# Fitting an antibody Fv to a STAS domain

The surface this binder covers runs from a set of β-strands rich in charged side chains, across neighboring loops, to the start of a helix. It belongs to a STAS domain-containing protein from Gammaproteobacteria.

Target sequence: MSLELVEPGHFKLSGIINFETAPVIELQGRKLLESTSEDRWEISLRGVSQADSSALSVCLSWVRLAREHNKSICFSSMPVKLKALAQVCGIQGLINSVSCLAE

Starting Fv: VH: QVQLVQSGAEVKKPGASVKVSCKGSGYPISKYYLHWVRQAPGQRLEWIGEISNKARFRYYNQKFKGRVTLTVDISASTAYMELSSLRSEDTAVYYCARELSEDSDGQELGVWGQGTLVTVSS VL: DVVMTQSPLSLPVTPGEPASISCRSSQSLLYFGEINRLNWYLQKPGQSPQLLIYGASDRASGVPDRFSGSGSGTDFTLKISRVEAEDVGVYYCMQTLQEPYTFGQGTKVEIK

Here is the predicted structure of the unmutated complex.
Amino acid sequence: MSLELVEPGHFKLSGIINFETAPVIELQGRKLLESTSEDRWEISLRGVSQADSSALSVCLSWVRLAREHNKSICFSSMPVKLKALAQVCGIQGLINSVSCLAE
Amino acid sequence: QVQLVQSGAEVKKPGASVKVSCKGSGYPISKYYLHWVRQAPGQRLEWIGEISNKARFRYYNQKFKGRVTLTVDISASTAYMELSSLRSEDTAVYYCARELSEDSDGQELGVWGQGTLVTVSS
Amino acid sequence: DVVMTQSPLSLPVTPGEPASISCRSSQSLLYFGEINRLNWYLQKPGQSPQLLIYGASDRASGVPDRFSGSGSGTDFTLKISRVEAEDVGVYYCMQTLQEPYTFGQGTKVEIK
Repeated sequence: MSLELVEPGHFKLSGIINFETAPVIELQGRKLLESTSEDRWEISLRGVSQADSSALSVCLSWVRLAREHNKSICFSSMPVKLKALAQVCGIQGLINSVSCLAE
Repeated sequence: QVQLVQSGAEVKKPGASVKVSCKGSGYPISKYYLHWVRQAPGQRLEWIGEISNKARFRYYNQKFKGRVTLTVDISASTAYMELSSLRSEDTAVYYCARELSEDSDGQELGVWGQGTLVTVSS
Repeated sequence: DVVMTQSPLSLPVTPGEPASISCRSSQSLLYFGEINRLNWYLQKPGQSPQLLIYGASDRASGVPDRFSGSGSGTDFTLKISRVEAEDVGVYYCMQTLQEPYTFGQGTKVEIK
């Protein structure tokens, strides 16, 4: 599975994101994100069913992409297991800074 | 006491649209995912889609090919499901259902509306 | 789509006897290798579905301990240790690993 556009500026990432799948997912997602005209990218991880640290790398690659294009980006519905991995990897603060805010 | 109360039964002709309401009480509707599920007579339950907390995301079963729209009016504490281009096979009871918790991880449907019968006939 | 298959589809039972319902999925329901995305619902006659079991084995609040769920991956079982009259209805398993979320055909439990 991969990143898909759900609504203007709203995307869903789903499936298995690991060593083998991450490069293709990142590239295809990069092309999709670059093709949108919205100033804000919201990416839901609700559909991710398996992930390792490469999933964090994919997310961070898209954060850099948003900065390059002067866009804002946030992630929502990040799996608890992936948040725990971010803490172990020492990037919990960065991940928190790009989480979508609930009001 | 948490409740979901749905709008009443509807009879529609093929090609029409229907909009079913689901009023939530006893909880902050904007903090929970809400799902829609239907059941045709004598058939299994069928997932239609979901709308996220704060109505930021909508996820649809592709079977409906863009005929379904999910919305929430937060100030009215009411969710809506609109199904367009109705066919006779859309005759079913339509349910709204809330996830068990705000941070539900397994899409456990813990609170259900009473159901709304939609009949599509010529 | 993940196909959910229940057996039996009809289960007449004598009150006080055990009952067992099987649910099989066309693919593993393990989420992050640990958590089964499999829930059980009961729809009593004339009522909306109600959650019985989530995560394959965890009872929802207020569900009697005569209900138990087990299994992992693709094979799951709901057991009722001693069936009571109030347990009649149609039981559904539901997978929530991947969209579209899908239900089994249902198992109608009746008192014979």

All structures and binding effects described here are computed, not measured. Binder residues are marked VH or VL, and unmarked residues belong to the target. Numbering is sequential along each chain. Each trial modifies the baseline, the best design so far.

## 1. VL Y31V and VL F32M

In CDR-L1, VL Y31 rests against S49, while VL F32 covers V48, S49, Q50, A51, P79 and K81. Replacing both rings is predicted to be damaging.

VL V31 still reaches S49, but VL M32 loses V48 and P79. A flexible chain probably covers this patch less well than a ring, although either mutation could be responsible.

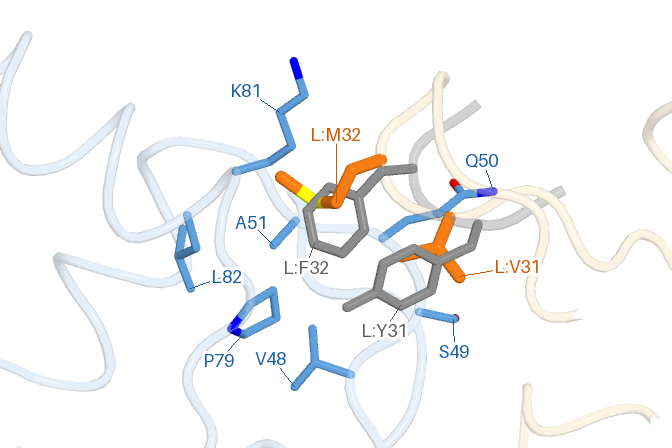
VL Y31V and VL F32M near S49, P79 and K81, with old side chains gray, new ones orange and target residues blue. Each close-up shows one of several predicted models, with close polar atoms joined by dashes; some don't hold up in repeat predictions, and the text doesn't count them.

## 2. VH Q107W and VL F32H

VH Q107 in CDR-H3 lies against R46, and VL F32 spans the patch around V48 and P79. The calculation disfavors this pair.

VH W107 keeps the R46 contact. VL H32 retains its neighbors and adds hydrogen bonds to the V48 and A51 backbones. These may not repay the cost of taking a polar ring out of water, or the bulky tryptophan may be at fault.

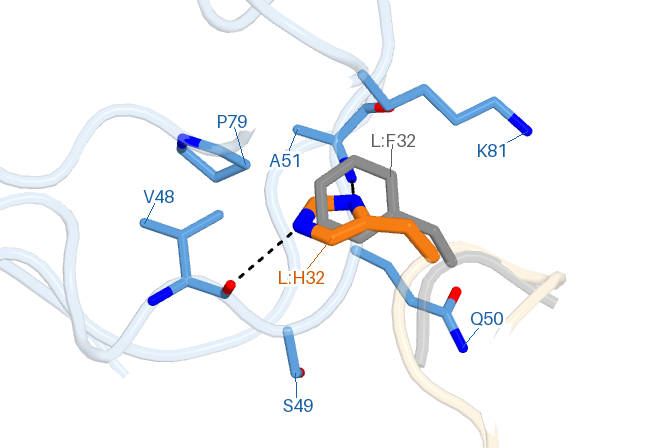
VL F32H among V48, A51, P79 and K81.

## 3. VH S104P and VL G33N

VH S104 in CDR-H3 has no stable target contact, and VL G33 in CDR-L1 only grazes Q50. The pair is predicted to be advantageous and enters the baseline.

VH P104 now meets S77, and neighboring VH D105 hydrogen-bonds to the V80 backbone. VL N33 still only brushes Q50. Proline may steady the loop in a useful shape, but its effect is not isolated.

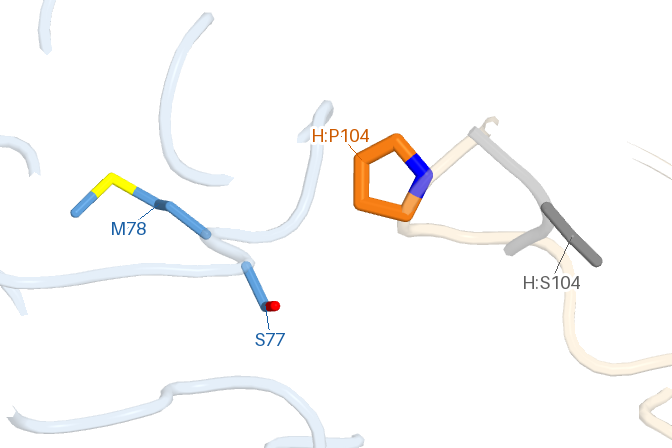
VH S104P near S77 and M78, with the old binder superimposed on the new pose.

## 4. VH S52L

VH S52 in CDR-H2 makes no lasting contact with the target. Leucine is expected to help and is carried forward.

It only skims S77, but VH F57 gains contact with R46, and VH Y59 hydrogen-bonds to E4. The benefit may therefore be indirect, with leucine settling nearby aromatic side chains against the target.

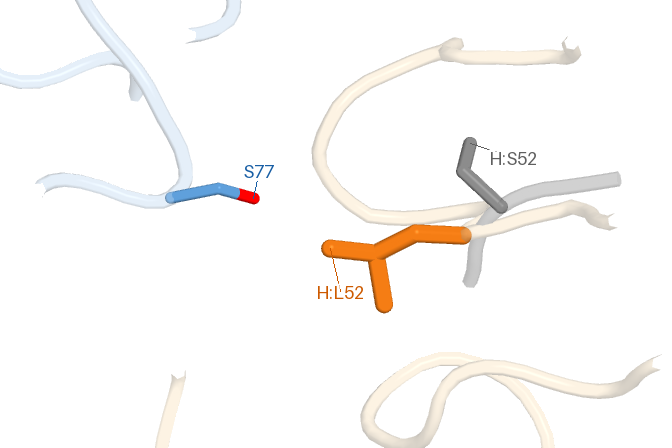
VH S52L beside S77.

## 5. VH L52M and VH F57D

VH L52 lightly touches S77, while VH F57, also in CDR-H2, lies across K12, S44 and R46. The mutations bring a predicted loss.

VH M52 grazes L101, and VH D57 hydrogen-bonds to H10, S44 and S77. The bond from VH Y59 to E4 disappears. The new polar contacts seem a poor substitute for aromatic packing, though methionine may contribute.

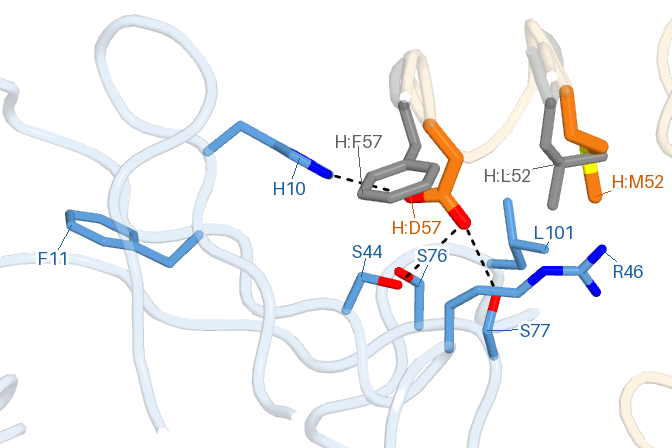
VH L52M and VH F57D with H10, S44, R46, S77 and L101.

## 6. VH L34N, VH Q107K and VL N33G

VH L34 in CDR-H1 has no steady target partner, VH Q107 touches R46, and VL N33 hydrogen-bonds to Q50 in this baseline. The combination is expected to hurt.

VH N34 gains no partner. VH K107 bonds to the R46 backbone but brings like charges together. VL G33 keeps only its backbone bond to Q50, and VL L30 loses its own. Repulsion or a looser hold on Q50 could contribute.

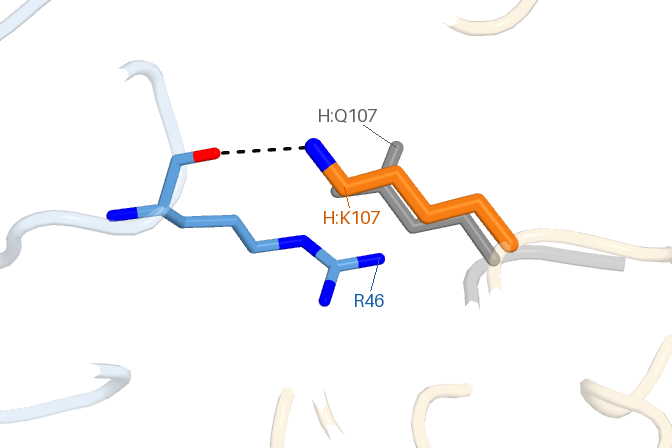
VH Q107K beside R46.

## 7. VH L52Y, VH R58V and VH D105I

VH L52 skims S77, and VH R58 forms a salt bridge with E7. VH D105 contacts P79 and V80, bonding to the latter's backbone. The calculation strongly disfavors these mutations.

VH Y52 makes only glancing contacts, VH V58 cannot form the salt bridge, and VH I105 leaves the target. VH P104 also loses S77 and V80. Removing polar anchors from both loops is a plausible cause, although the individual costs are unknown.

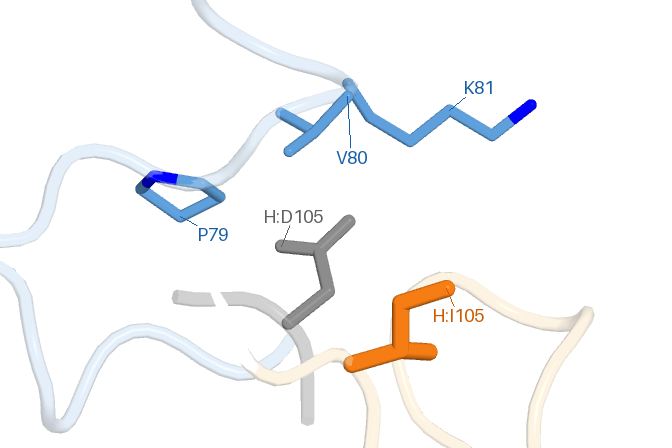
VH D105I near P79, V80 and K81.

## 8. VL Y31D

VL Y31 leans on S49. Changing it alone to aspartate gives a large predicted loss.

VL D31 scarcely reaches S49 and Q50, and VL N33 loses its hydrogen bonds to Q50. The ring may support the arrangement of CDR-L1, which would also fit the result with valine in trial 1.

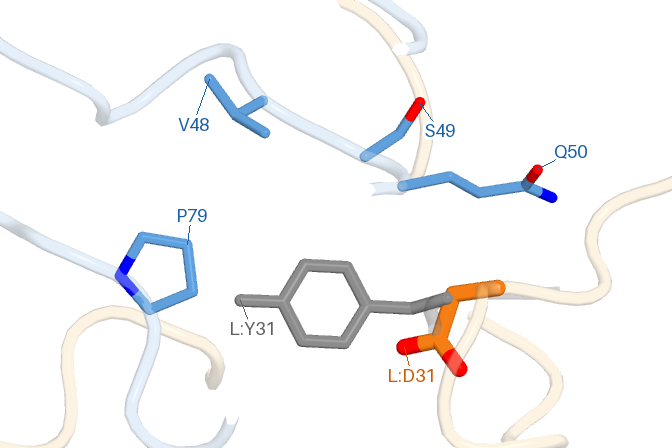
VL Y31D near V48, S49, Q50 and P79.

## 9. VL Q98Y

VL Q98 in CDR-L3 has no stable contact with the target. Tyrosine here is predicted to be severely damaging.

It has no stable contact either. Elsewhere, VH F57 loses R46, VH Y59 loses its packing against E4, and VL N33 loses its side-chain bond to Q50. The ring may shift the whole pose, but local contacts do not explain the result.

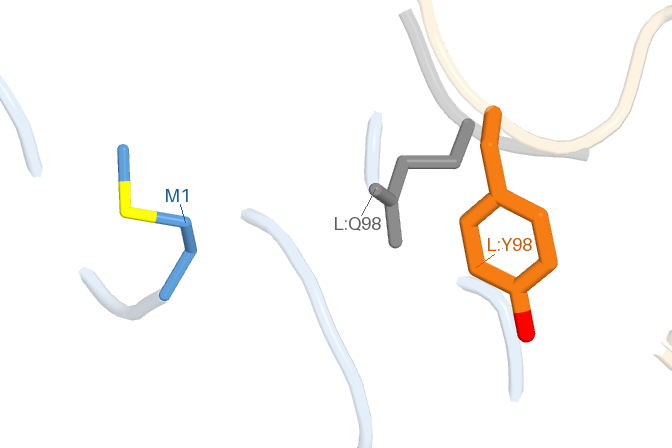
VL Q98Y shown with target M1.

## 10. VL N33Q

VL N33 hydrogen-bonds to Q50 through both backbone and side chain. The longer amide is predicted to be tolerated, without a gain, so asparagine stays.

VL Q33 only brushes Q50. These bonds thus appear dispensable, suggesting that the loss in trial 6 involves more than the asparagine side-chain bond.

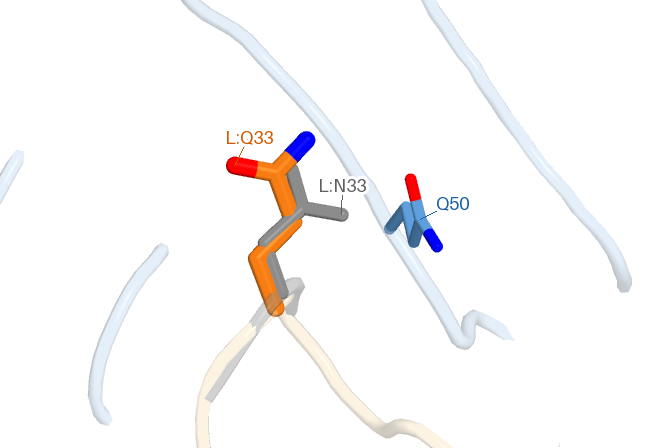
VL N33Q beside Q50.

## 11. VH F57S

The VH F57 ring covers K12, S44 and R46. Serine is expected to hurt.

VH S57 merely grazes S76, while VH Y59 trades E4 for S44 and R46. Together with trial 5, this suggests that a small polar group cannot replace the ring's broad contact.

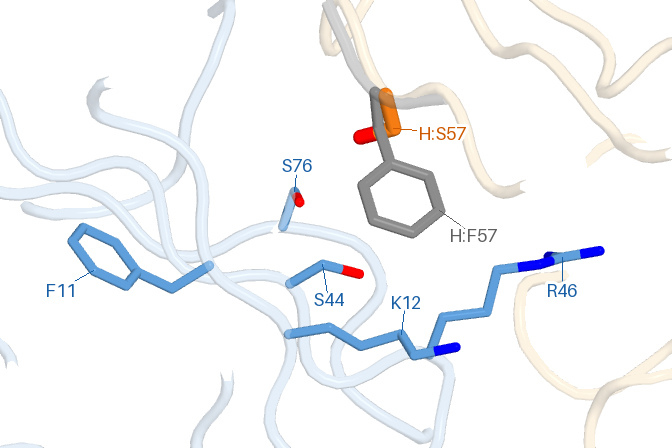
VH F57S with K12, S44, R46 and S76.

## 12. VH L34N, VH K54R and VH Q107R

VH L34 lacks a steady contact, VH K54 in CDR-H2 shares a backbone hydrogen bond with A102, and VH Q107 adjoins R46. The set is predicted to be neutral and is not kept.

VH N34 remains unengaged, and VH R54 skims L101. VH R107 bonds to the R46 backbone despite their like charges. The effects may be small or may cancel; positive charge here does not always bring a predicted loss.

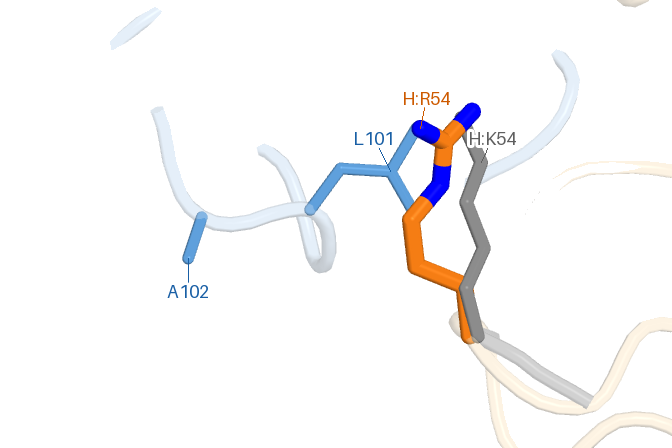
VH K54R near L101 and A102.

## 13. VH K54R, VH Q107G and VL E99D

VH K54 bonds to the A102 backbone, VH Q107 meets R46, and VL E99 in CDR-L3 forms a salt bridge with K12. The calculation favors this set, which joins the baseline.

VH R54 rests against L101, and the shorter VL D99 preserves the salt bridge. VH G107 largely withdraws from R46, while the VH P104 backbone gains a hydrogen bond to it. Glycine may give the loop room to approach, but no mutation can be credited alone.

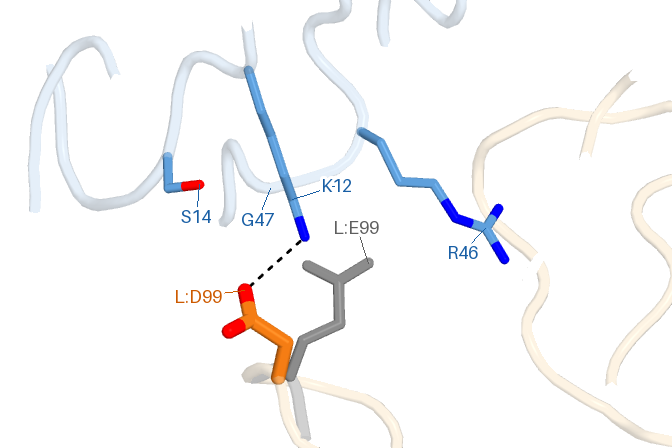
VL E99D with K12, S14, R46 and G47.

## 14. VH R56N

VH R56 in CDR-H2 bonds through its backbone to H10 and forms a salt bridge with E42, but sits near positively charged R40. Asparagine makes little predicted difference and is not adopted.

VH N56 keeps the backbone bond and nestles against H10. Losing attraction to E42 may be offset by relief from R40.

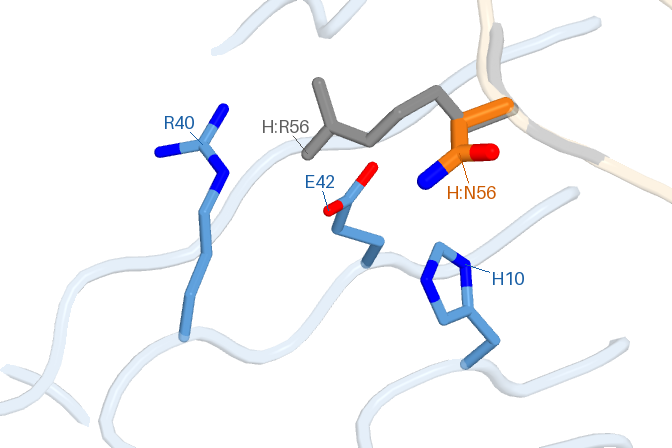
VH R56N with H10, R40 and E42.

## 15. VL Y101F

VL Y101 in CDR-L3 makes only marginal contact with R46. Phenylalanine is predicted to be neutral, leaving the baseline unchanged.

The contact remains marginal, so the hydroxyl probably contributes little.

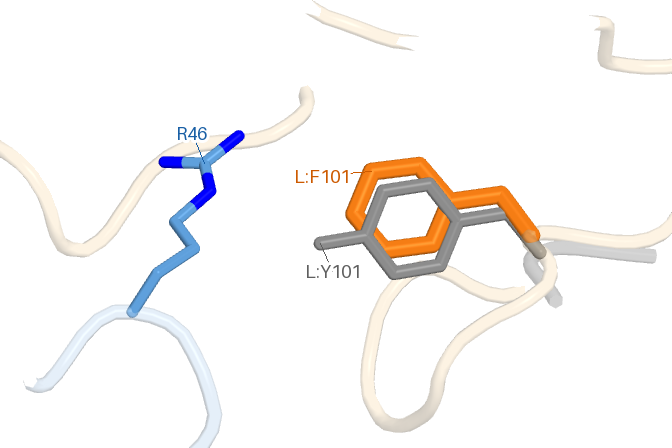
VL Y101F near R46.

## What the target asks of a binder

The best design comes from trial 13 and represents a large predicted gain over the start. It carries VH S52L, VH K54R, VH S104P, VH Q107G, VL G33N and VL E99D.

Final Fv: VH: QVQLVQSGAEVKKPGASVKVSCKGSGYPISKYYLHWVRQAPGQRLEWIGEILNRARFRYYNQKFKGRVTLTVDISASTAYMELSSLRSEDTAVYYCARELSEDPDGGELGVWGQGTLVTVSS VL: DVVMTQSPLSLPVTPGEPASISCRSSQSLLYFNEINRLNWYLQKPGQSPQLLIYGASDRASGVPDRFSGSGSGTDFTLKISRVEAEDVGVYYCMQTLQDPYTFGQGTKVEIK

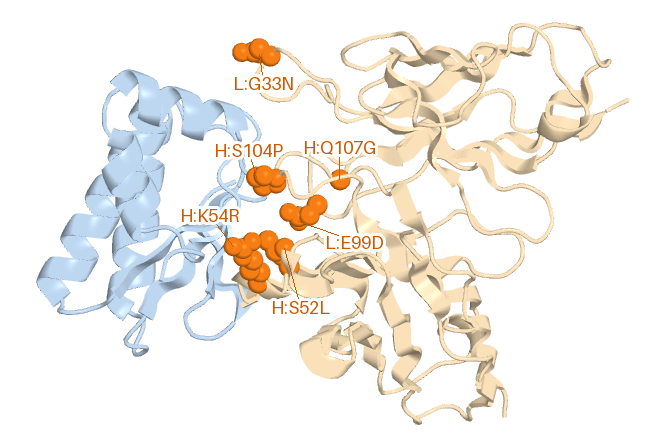
The final complex, with the target pale blue, the binder pale orange and side chains that differ from the start as orange spheres.

The predictions favor a binder with complementary charges: acidic VH E50 and VH E99 around R46, an acid at VL 99 for K12 and at VL 34 for K81, and basic VH R58 for E7. Most of these pairings are seen in the model but not tested individually.

They also favor aromatic cover, with VH F57 and VH Y59 over the strands and VL Y31 and VL F32 against the loop around S49. Leucine suits VH 52. In CDR-H3, the favored arrangement has proline at VH 104, aspartate at VH 105 bonding to the V80 backbone, and glycine at VH 107.

There is some latitude at VL 33, VL 101 and VH 56. The calculations argue against small polar replacements for VH F57 or VL Y31, against making VH R58 and VH D105 hydrophobic in the combination tried, and against tyrosine at VL 98, even though that position has no steady contact with the target.